# Reading a minibinder interface on a lipocalin-like protein

The target is a lipocalin-like domain-containing protein from Flavobacterium branchiophilum.

Target sequence: MTFKNLFLIGLGMLFFSCTPSKPIEEAKINGYWEIQNVVLPDGSEKGYKVNESIDYFEIKNHKGFRKKVHPQLDGSYLVSDDFEDVKVIQQSGKSYLVYPKTKDTVKEEILQASEHFLVLKDAKGFEYQYNRQEPYSKK

Starting binder sequence: MKLKIPEEILNLELSDEEMDKYFQWQLPFRKFLISKGYANVSLQDAIRIIAYFANNGFFPSDGLTEEDMEKILKELQ

A model of the two together, with the target as the first chain:
């Protein structure tokens, strides 16, 4: 990008210091997610079997929870008693899920949160790639 | 070895629709590059490369074949 292009972008983007390559839309994190792939830092896939559990996020005003649910044959979800408080923060132009009540305050970088995909990277560099699931439950 | 990616690709901004459209090929493409001896490319850079070539009409939108990936790699070299 030339200096002139930086000027034009900078003028219309006076907040450019706060936005890295792509801003994360917090509302897109919400809903039901099935793990699709786990990618190691070297690019290999984890030798890991498909998990039948689904992750559910409910976040409002940067705070909420994450819990596991288990799809049933009748299309309902069995809700586990495991849930984690979660916060969404921005730090150095990146967005994170922070789990403040975990032992070491676990943090995951949000690499993508779009209509169909959620990608989270943990501190060890593992990428967890999820695809969005439709809720089965009734009204 | 590290894949050299042109700045115009690295700076490509993609809509959510484009990111979703190309997401299914990012892992096969990253694995293809590893099989050719390159270091792992990030999720975002993989999608940017795929989107750049697709948007410029190099490949059909319904499939990214190994032949397509070979062509992309040759263009980047």
């Amino acid at each position: 990008m030339t200096f002139k292009n930086l000027f034009l972008i900078g003028l219309g983007m006076l907040f450019f210091s706060c936005t890295p390559s792509k801003p994360i839309e917090e509302a897109k994190i919400n809903g039901y997610w099935e793990i699709q792939n786990v990618v190691l830092p070297d690019g290999s896939e984890k030798g890991y079997k498909v998990n039948e559990s689904i992750d559910y996020f409910e976040i409002k005003n940067h705070k909420g929870f994450r819990k596991k649910v288990h799809p049933q044959l009748d299309g309902s979800y069995l809700v586990s008693d495991d849930f984690e408080d979660v916060k969404v923060i921005q730090q150095s132009g990146k967005s994170y899920l922070v789990y403040p009540k975990t032992k070491d305050t676990v943090k995951e970088e949000i690499l993508q949160a779009s209509e169909h995909f959620l990608v989270l990277k943990d501190a060890k560099g593992f990428e967890y790639q999820y695809n969005r699931q439709e809720p089965y439950s009734k009204k | 070895m590290k894949l050299k990616i042109p700045e115009e690709i690295l700076n490509l901004e993609l809509s959510d629709e484009e990111m979703d459209k190309y997401f299914q090929w990012q892992l096969p493409f990253r694995k293809f590059l590893i099989s050719k001896g390159y270091a792992n490319v990030s999720l975002q850079d993989a999608i940017r490369i795929i989107a750049y070539f697709a948007n410029n009409g190099f490949f059909p939108s319904d499939g990214l074949t190994e032949e397509d990936m070979e062509k992309i790699l040759k263009e980047l070299q």

All structures and binding outcomes here come from computer predictions of the complex, not from measurements.

## Helix 2 and the start of helix 3

Step 1 is M19L+L43G. In the binder, M19 on helix 2 rests against target Q112, and L43 on helix 3 against target V119. Predicted binding is improved, and this design becomes the reference. L19 reaches target Q112 and S114, while G43 only grazes E127. Binder Q44 gains packing with target L111 and a hydrogen bond to Q112, though binder L27 loses target E45. A better fit around Q112 may explain the gain, but neither mutation is tested alone.

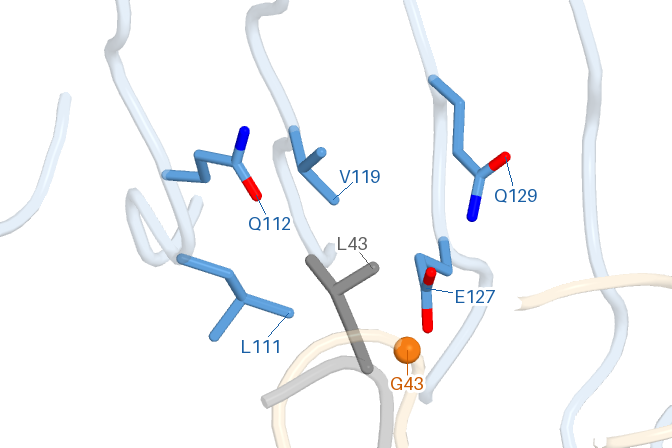
L43G near target L111, Q112, V119, E127 and Q129, with the old side chain gray, the new one orange and target residues blue. The close-ups each come from a single predicted structure, whose polar contacts are dashed; some don't hold up in repeat predictions, and the text doesn't count them.

Step 2, Q26I+R30P, changes two helix 2 residues: Q26 hydrogen-bonds to target Q129, and R30 forms a salt bridge with target E127. Predicted affinity decreases sharply, with no reliable placement of the binder. Neither replacement can make those polar interactions, and proline probably disturbs the helix too.

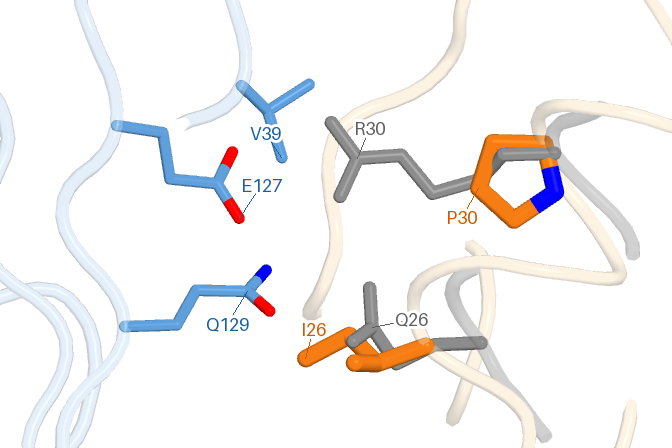
Q26I+R30P laid onto the reference pose, near target V39, E127 and Q129.

Step 3 is L27F, at a helix 2 leucine lying against target N37. The variant comes out far behind in the prediction, and its position on the target is uncertain. Both side chains are hydrophobic, so the larger, flatter ring likely fits this spot poorly.

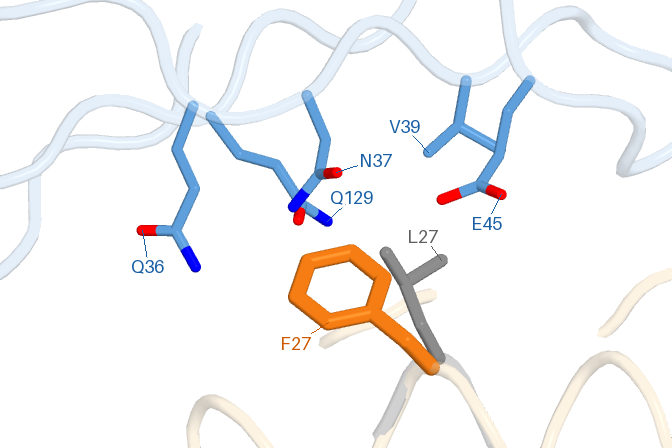
L27F laid onto the reference pose, near target Q36, N37, V39, E45 and Q129.

Step 4 combines E13Q+L19Y+D20T. Binder E13, in a loop, touches target K22, and L19 touches Q112 and S114. D20, on helix 2, hydrogen-bonds to target S114 and H116 and lies against F117. The combination is computed to be highly unfavorable, leaving no trustworthy complex. Threonine may fail to reproduce aspartate's hydrogen bonds, but the bulky tyrosine or the charge lost at 13 could also matter.

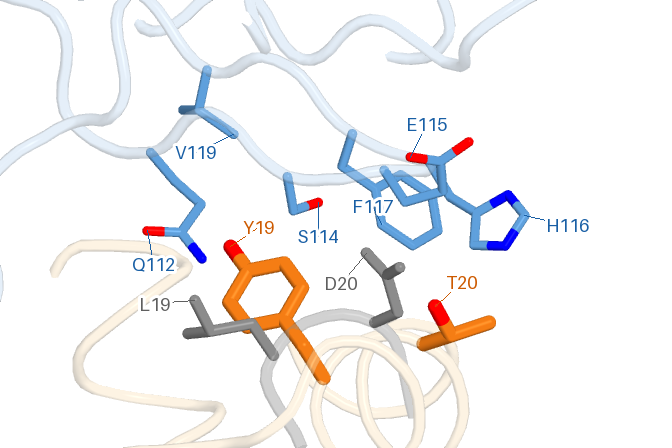
D20T and L19Y beside target Q112, S114, E115, H116, F117 and V119.

## The loop before helix 3

Step 5, S42P, replaces a binder loop serine that just brushes target E127. Predicted affinity increases, and the new reference carries P42 alongside L19 and G43. The proline makes no lasting target contact, although binder L27 regains target E45. Because proline restricts backbone motion, it may help indirectly by steadying the entry into helix 3.

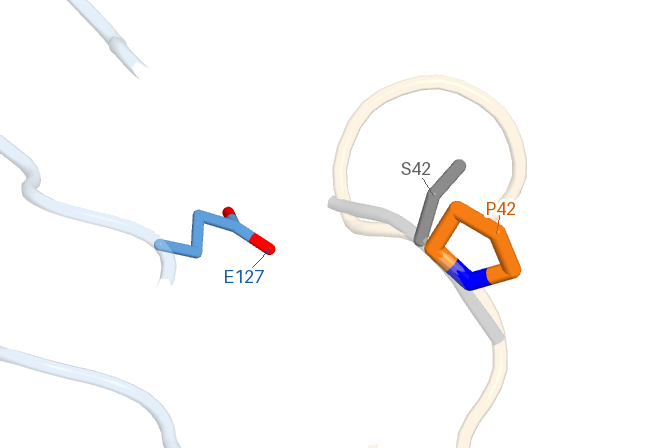
S42P near target E127.

## Along helix 2 and its neighbors

Step 6 is L19Q+F23W. Binder L19 touches target Q112, while F23, on helix 2, nestles among Q112, F117, V119 and Q129. The pair is predicted to impair binding severely, and no dependable binding mode emerges. Tryptophan may be too large for this enclosed site, though the polar glutamine could share the blame.

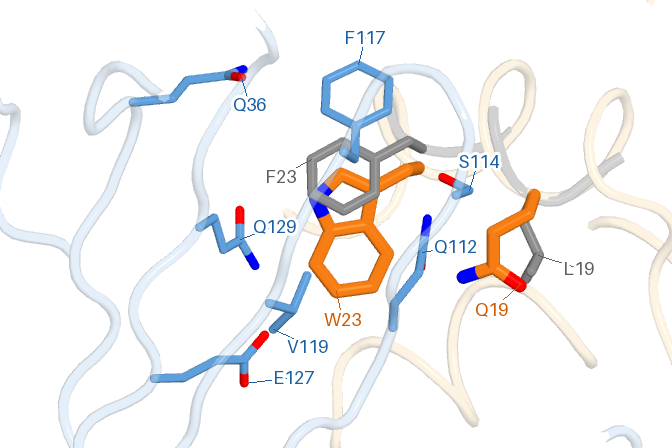
F23W+L19Q laid onto the reference pose, near target Q36, Q112, S114, F117, V119, E127 and Q129.

In step 7, L14F+K31R, the binder's loop residue L14 skims target K22, and K31 on helix 2 lies against target E45 in a salt bridge. Predicted binding is greatly reduced, with the docking left unresolved. Arginine keeps the positive charge, so the contacts offer no simple explanation. Its broader tip, or the ring at 14, may fit badly.

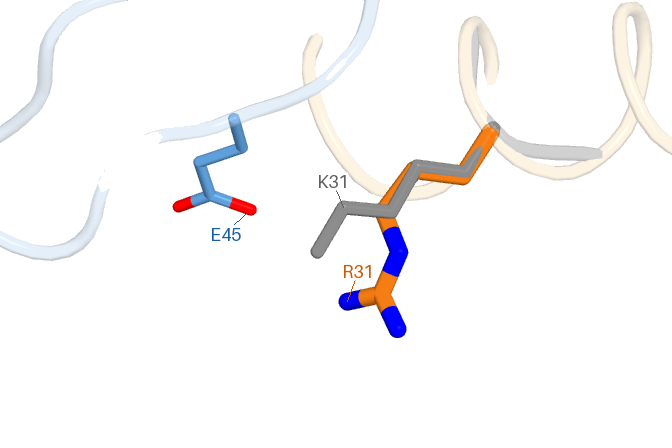
K31R laid onto the reference pose, beside target E45.

Step 8 makes L19N+Q44A. Binder L19 rests on target Q112, and Q44 on helix 3 touches L111 and hydrogen-bonds to Q112. Predicted affinity falls steeply. N19 forms a hydrogen bond to target Q112, but A44 scarcely reaches that residue. Binder D16 also loses its packing with target S114, and D20 a hydrogen bond to H116. One new polar contact apparently cannot offset loosening across this patch.

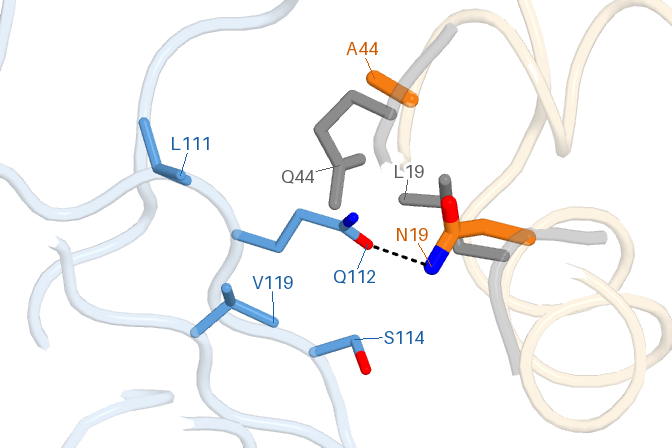
L19N+Q44A beside target L111, Q112, S114 and V119.

## Contacts with the target's P41–G43 loop and the Q112 patch

Step 9 is N40P+G43Y+S61P. The binder's loop residue N40 hydrogen-bonds to the backbone of target P41 and touches target D42 and G43. Binder G43 only grazes target E127, and S61, in another loop, has no stable contact. Predicted binding is essentially unchanged, so the reference stays.

P40 keeps the packing but loses the hydrogen bond, and P61 still makes no stable contact. Y43 spreads over target L111, Q112 and V119 and hydrogen-bonds to Q112. Meanwhile binder F23 loses target Q112 and V119, and binder Q44 trades its bond to Q112 for one to the L111 backbone. The gains and losses may simply cancel.

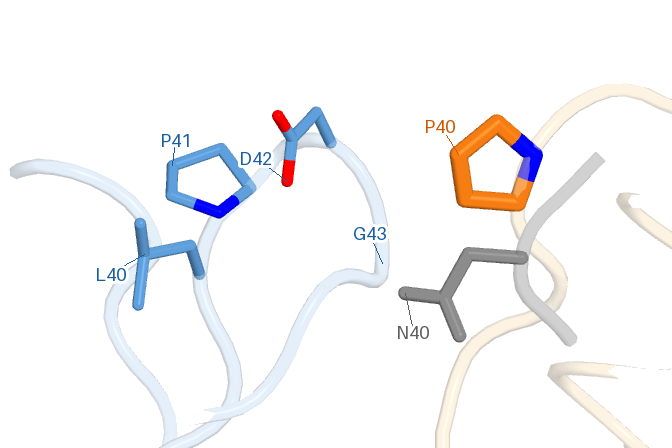
N40P beside target L40, P41, D42 and G43.

Step 10, F23Y+I34F, alters the binder ring set among target Q112, F117, V119 and Q129, and a helix 2 isoleucine resting on target G43. The design finishes far behind in the prediction, without a credible docked arrangement. Tyrosine's hydroxyl could be costly to bury, or F34 could crowd the target loop.

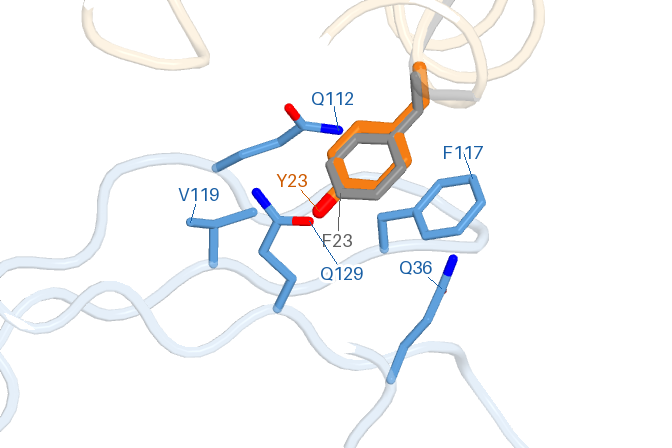
F23Y laid onto the reference pose, near target Q36, Q112, F117, V119 and Q129.

Step 11 is D20F+G43N. Binder D20 hydrogen-bonds to target S114 and to H116, including its backbone, while binder G43 lightly touches E127. The change is computed to be strongly unfavorable. F20 lies against target H116 and F117, but its ring cannot make aspartate's hydrogen bonds. N43 bonds to target Q112 and touches V119, and binder Q44 gains packing with Q112. However, binder D16 loses target S114, L19 loses Q112, and N40 loses its bond to P41. Removing the polar anchor at 20 is the likeliest cause, though it is not isolated.

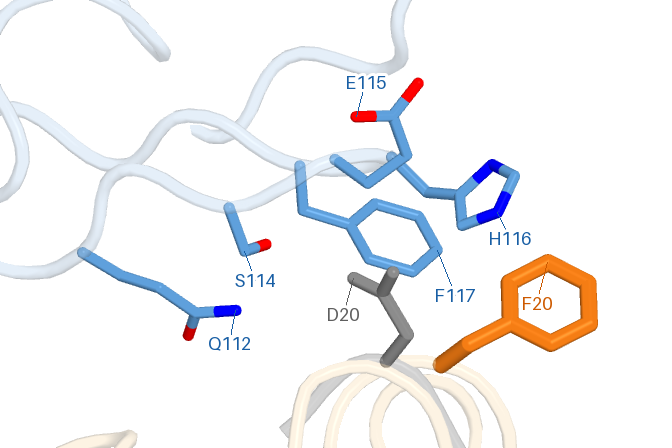
D20F beside target Q112, S114, E115, H116 and F117.

## Around target E45 and E127

Step 12, K31M+Q44S, replaces the binder lysine paired with target E45 and the glutamine engaging target L111 and Q112. Predicted binding is drastically reduced, and the binder finds no well-defined position. Methionine has roughly lysine's length without its charge, and serine lacks glutamine's reach, so both sites plausibly suffer.

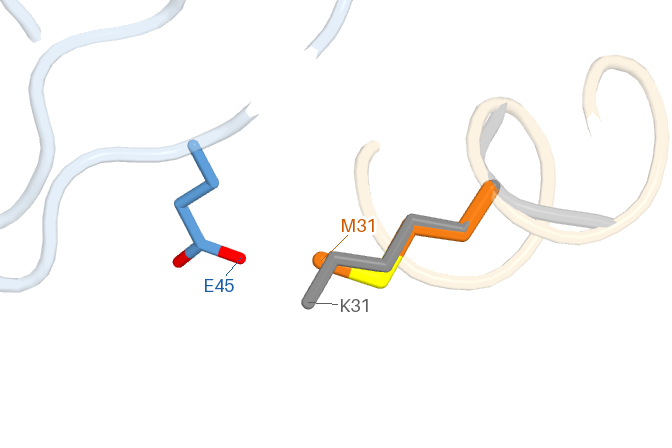
K31M laid onto the reference pose, beside target E45.

Step 13 tries L27F again, now with P42 present and binder L27 touching both target N37 and E45. Predicted affinity drops sharply, and the placement is again unreliable. Seeing this on two backgrounds strengthens the inference that the site suits leucine's shape better than a ring.

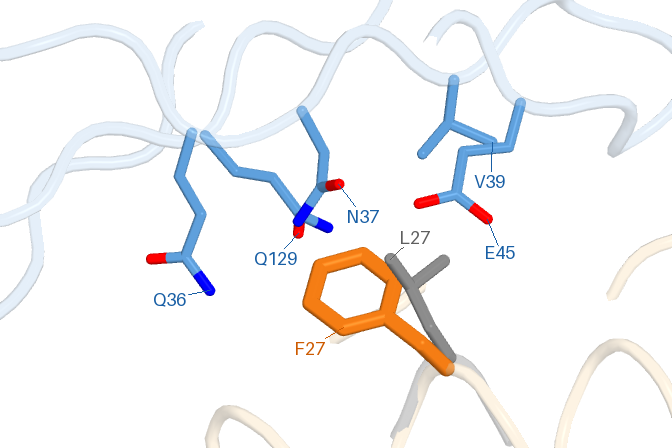
L27F overlaid on the reference pose, among target Q36, N37, V39, E45 and Q129.

Step 14 is E13D+L14I+L27K. Binder E13 touches target K22, L14 skims it, and L27 sits on N37 and E45. Together they are predicted to impair binding greatly, yielding no convincing complex. Lysine might pair with target E45, but may lose the compact hydrophobic fit of leucine. The two loop mutations could also contribute.

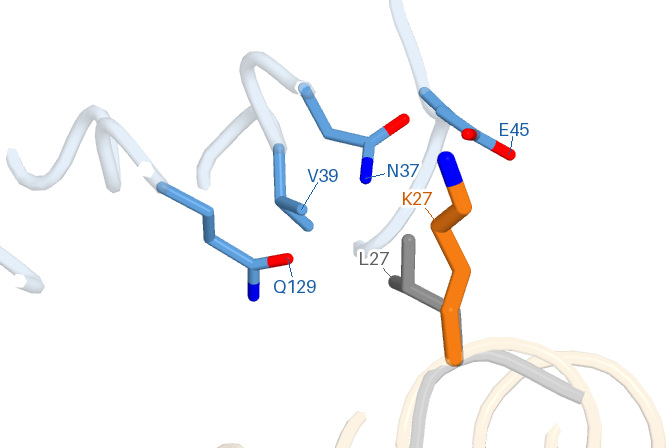
L27K laid onto the reference pose, near target N37, V39, E45 and Q129.

Step 15, R30Y, changes only the binder arginine that pairs with target E127. The variant lands far behind in the prediction, with its orientation uncertain. Tyrosine, like proline in step 2, cannot form the salt bridge, which suggests that this charge pair matters.

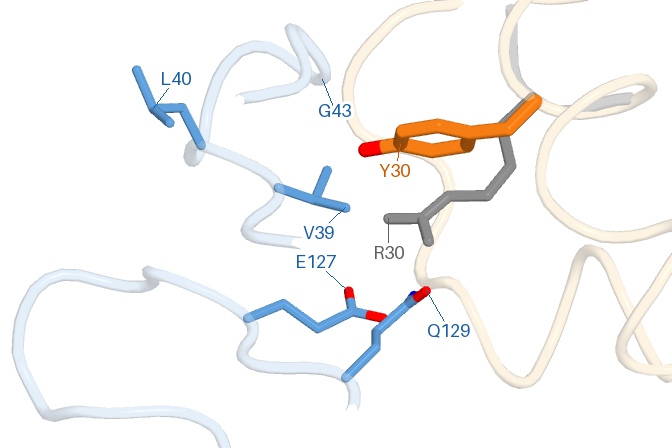
R30Y laid onto the reference pose, near target V39, L40, G43, E127 and Q129.

## Helices 1 and 3

Step 16 is N11K+G43Y+I47L. Binder N11, on helix 1, has no lasting target contact. On helix 3, G43 grazes target E127 and I47 grazes Q112. The design comes out ahead in the prediction and becomes the reference.

K11 still makes no lasting contact, and L47 remains marginal. Y43 covers target L111, Q112, V119 and Q129 and hydrogen-bonds to Q112, while binder F23 and Q44 shift their contacts as in step 9. Tyrosine's broad ring and hydroxyl plausibly suit this partly hydrophobic, partly polar patch. Keeping binder N40, which step 9 replaced, may let that benefit show, but the other mutations differ too, so Y43 cannot take sole credit.

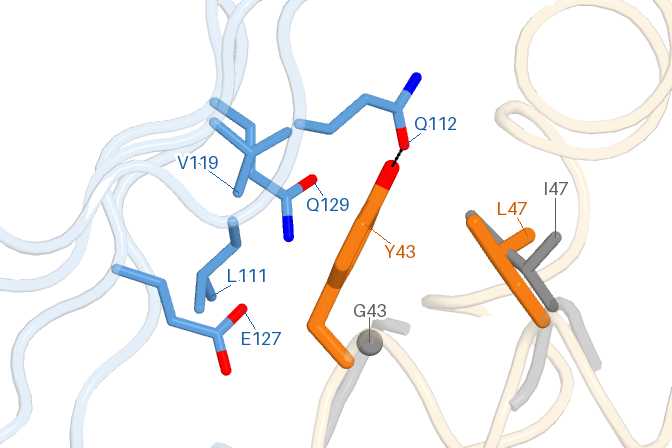
G43Y and I47L beside target L111, Q112, V119, E127 and Q129.

## What this target wants

The step 16 design is the best overall. It differs from the start by N11K+M19L+S42P+L43Y+I47L, with much improved predicted binding and a confidently modelled interface.

Final binder sequence: MKLKIPEEILKLELSDEELDKYFQWQLPFRKFLISKGYANVPYQDALRIIAYFANNGFFPSDGLTEEDMEKILKELQ

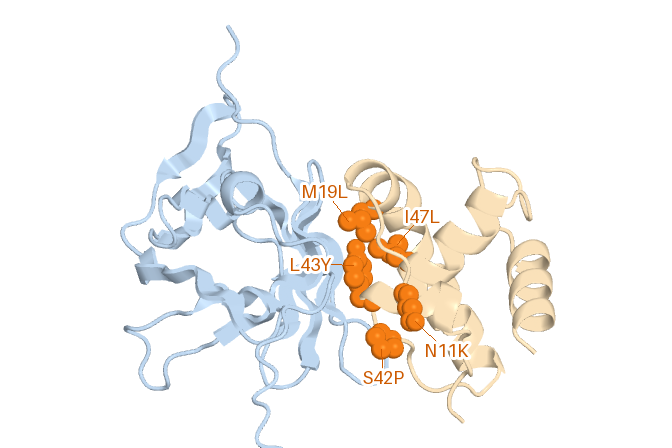
The whole final complex, with the target pale blue, the binder pale orange and side chains that differ from the start as orange spheres.

The predictions favor a helix 2 that matches the target's charges and polar groups. Binder D16 pairs with target K22 and K28, despite sitting near the like-charged E25. Binder D20 hydrogen-bonds to target S114 and H116, and Q26 to Q129, while R30 pairs with E127 and K31 with E45.

Among these, the models favor closely fitted hydrophobic side chains: binder L19 on target Q112, F23 against Q36, F117 and Q129, L27 on N37, V39 and E45, and I34 on target G43. Beyond helix 2, they favor binder N40 bonding to the target P41 backbone, a proline at 42, and Y43 with Q44 over target L111 and Q112.

The predictions argue most directly against phenylalanine at binder position 27 and tyrosine at 30. With less certainty, because the mutations came in groups, they also disfavor larger rings at 23, replacing D20 or K31, polar residues at 19 and shortening Q44. The most promising room for change appears to lie around the start of helix 3.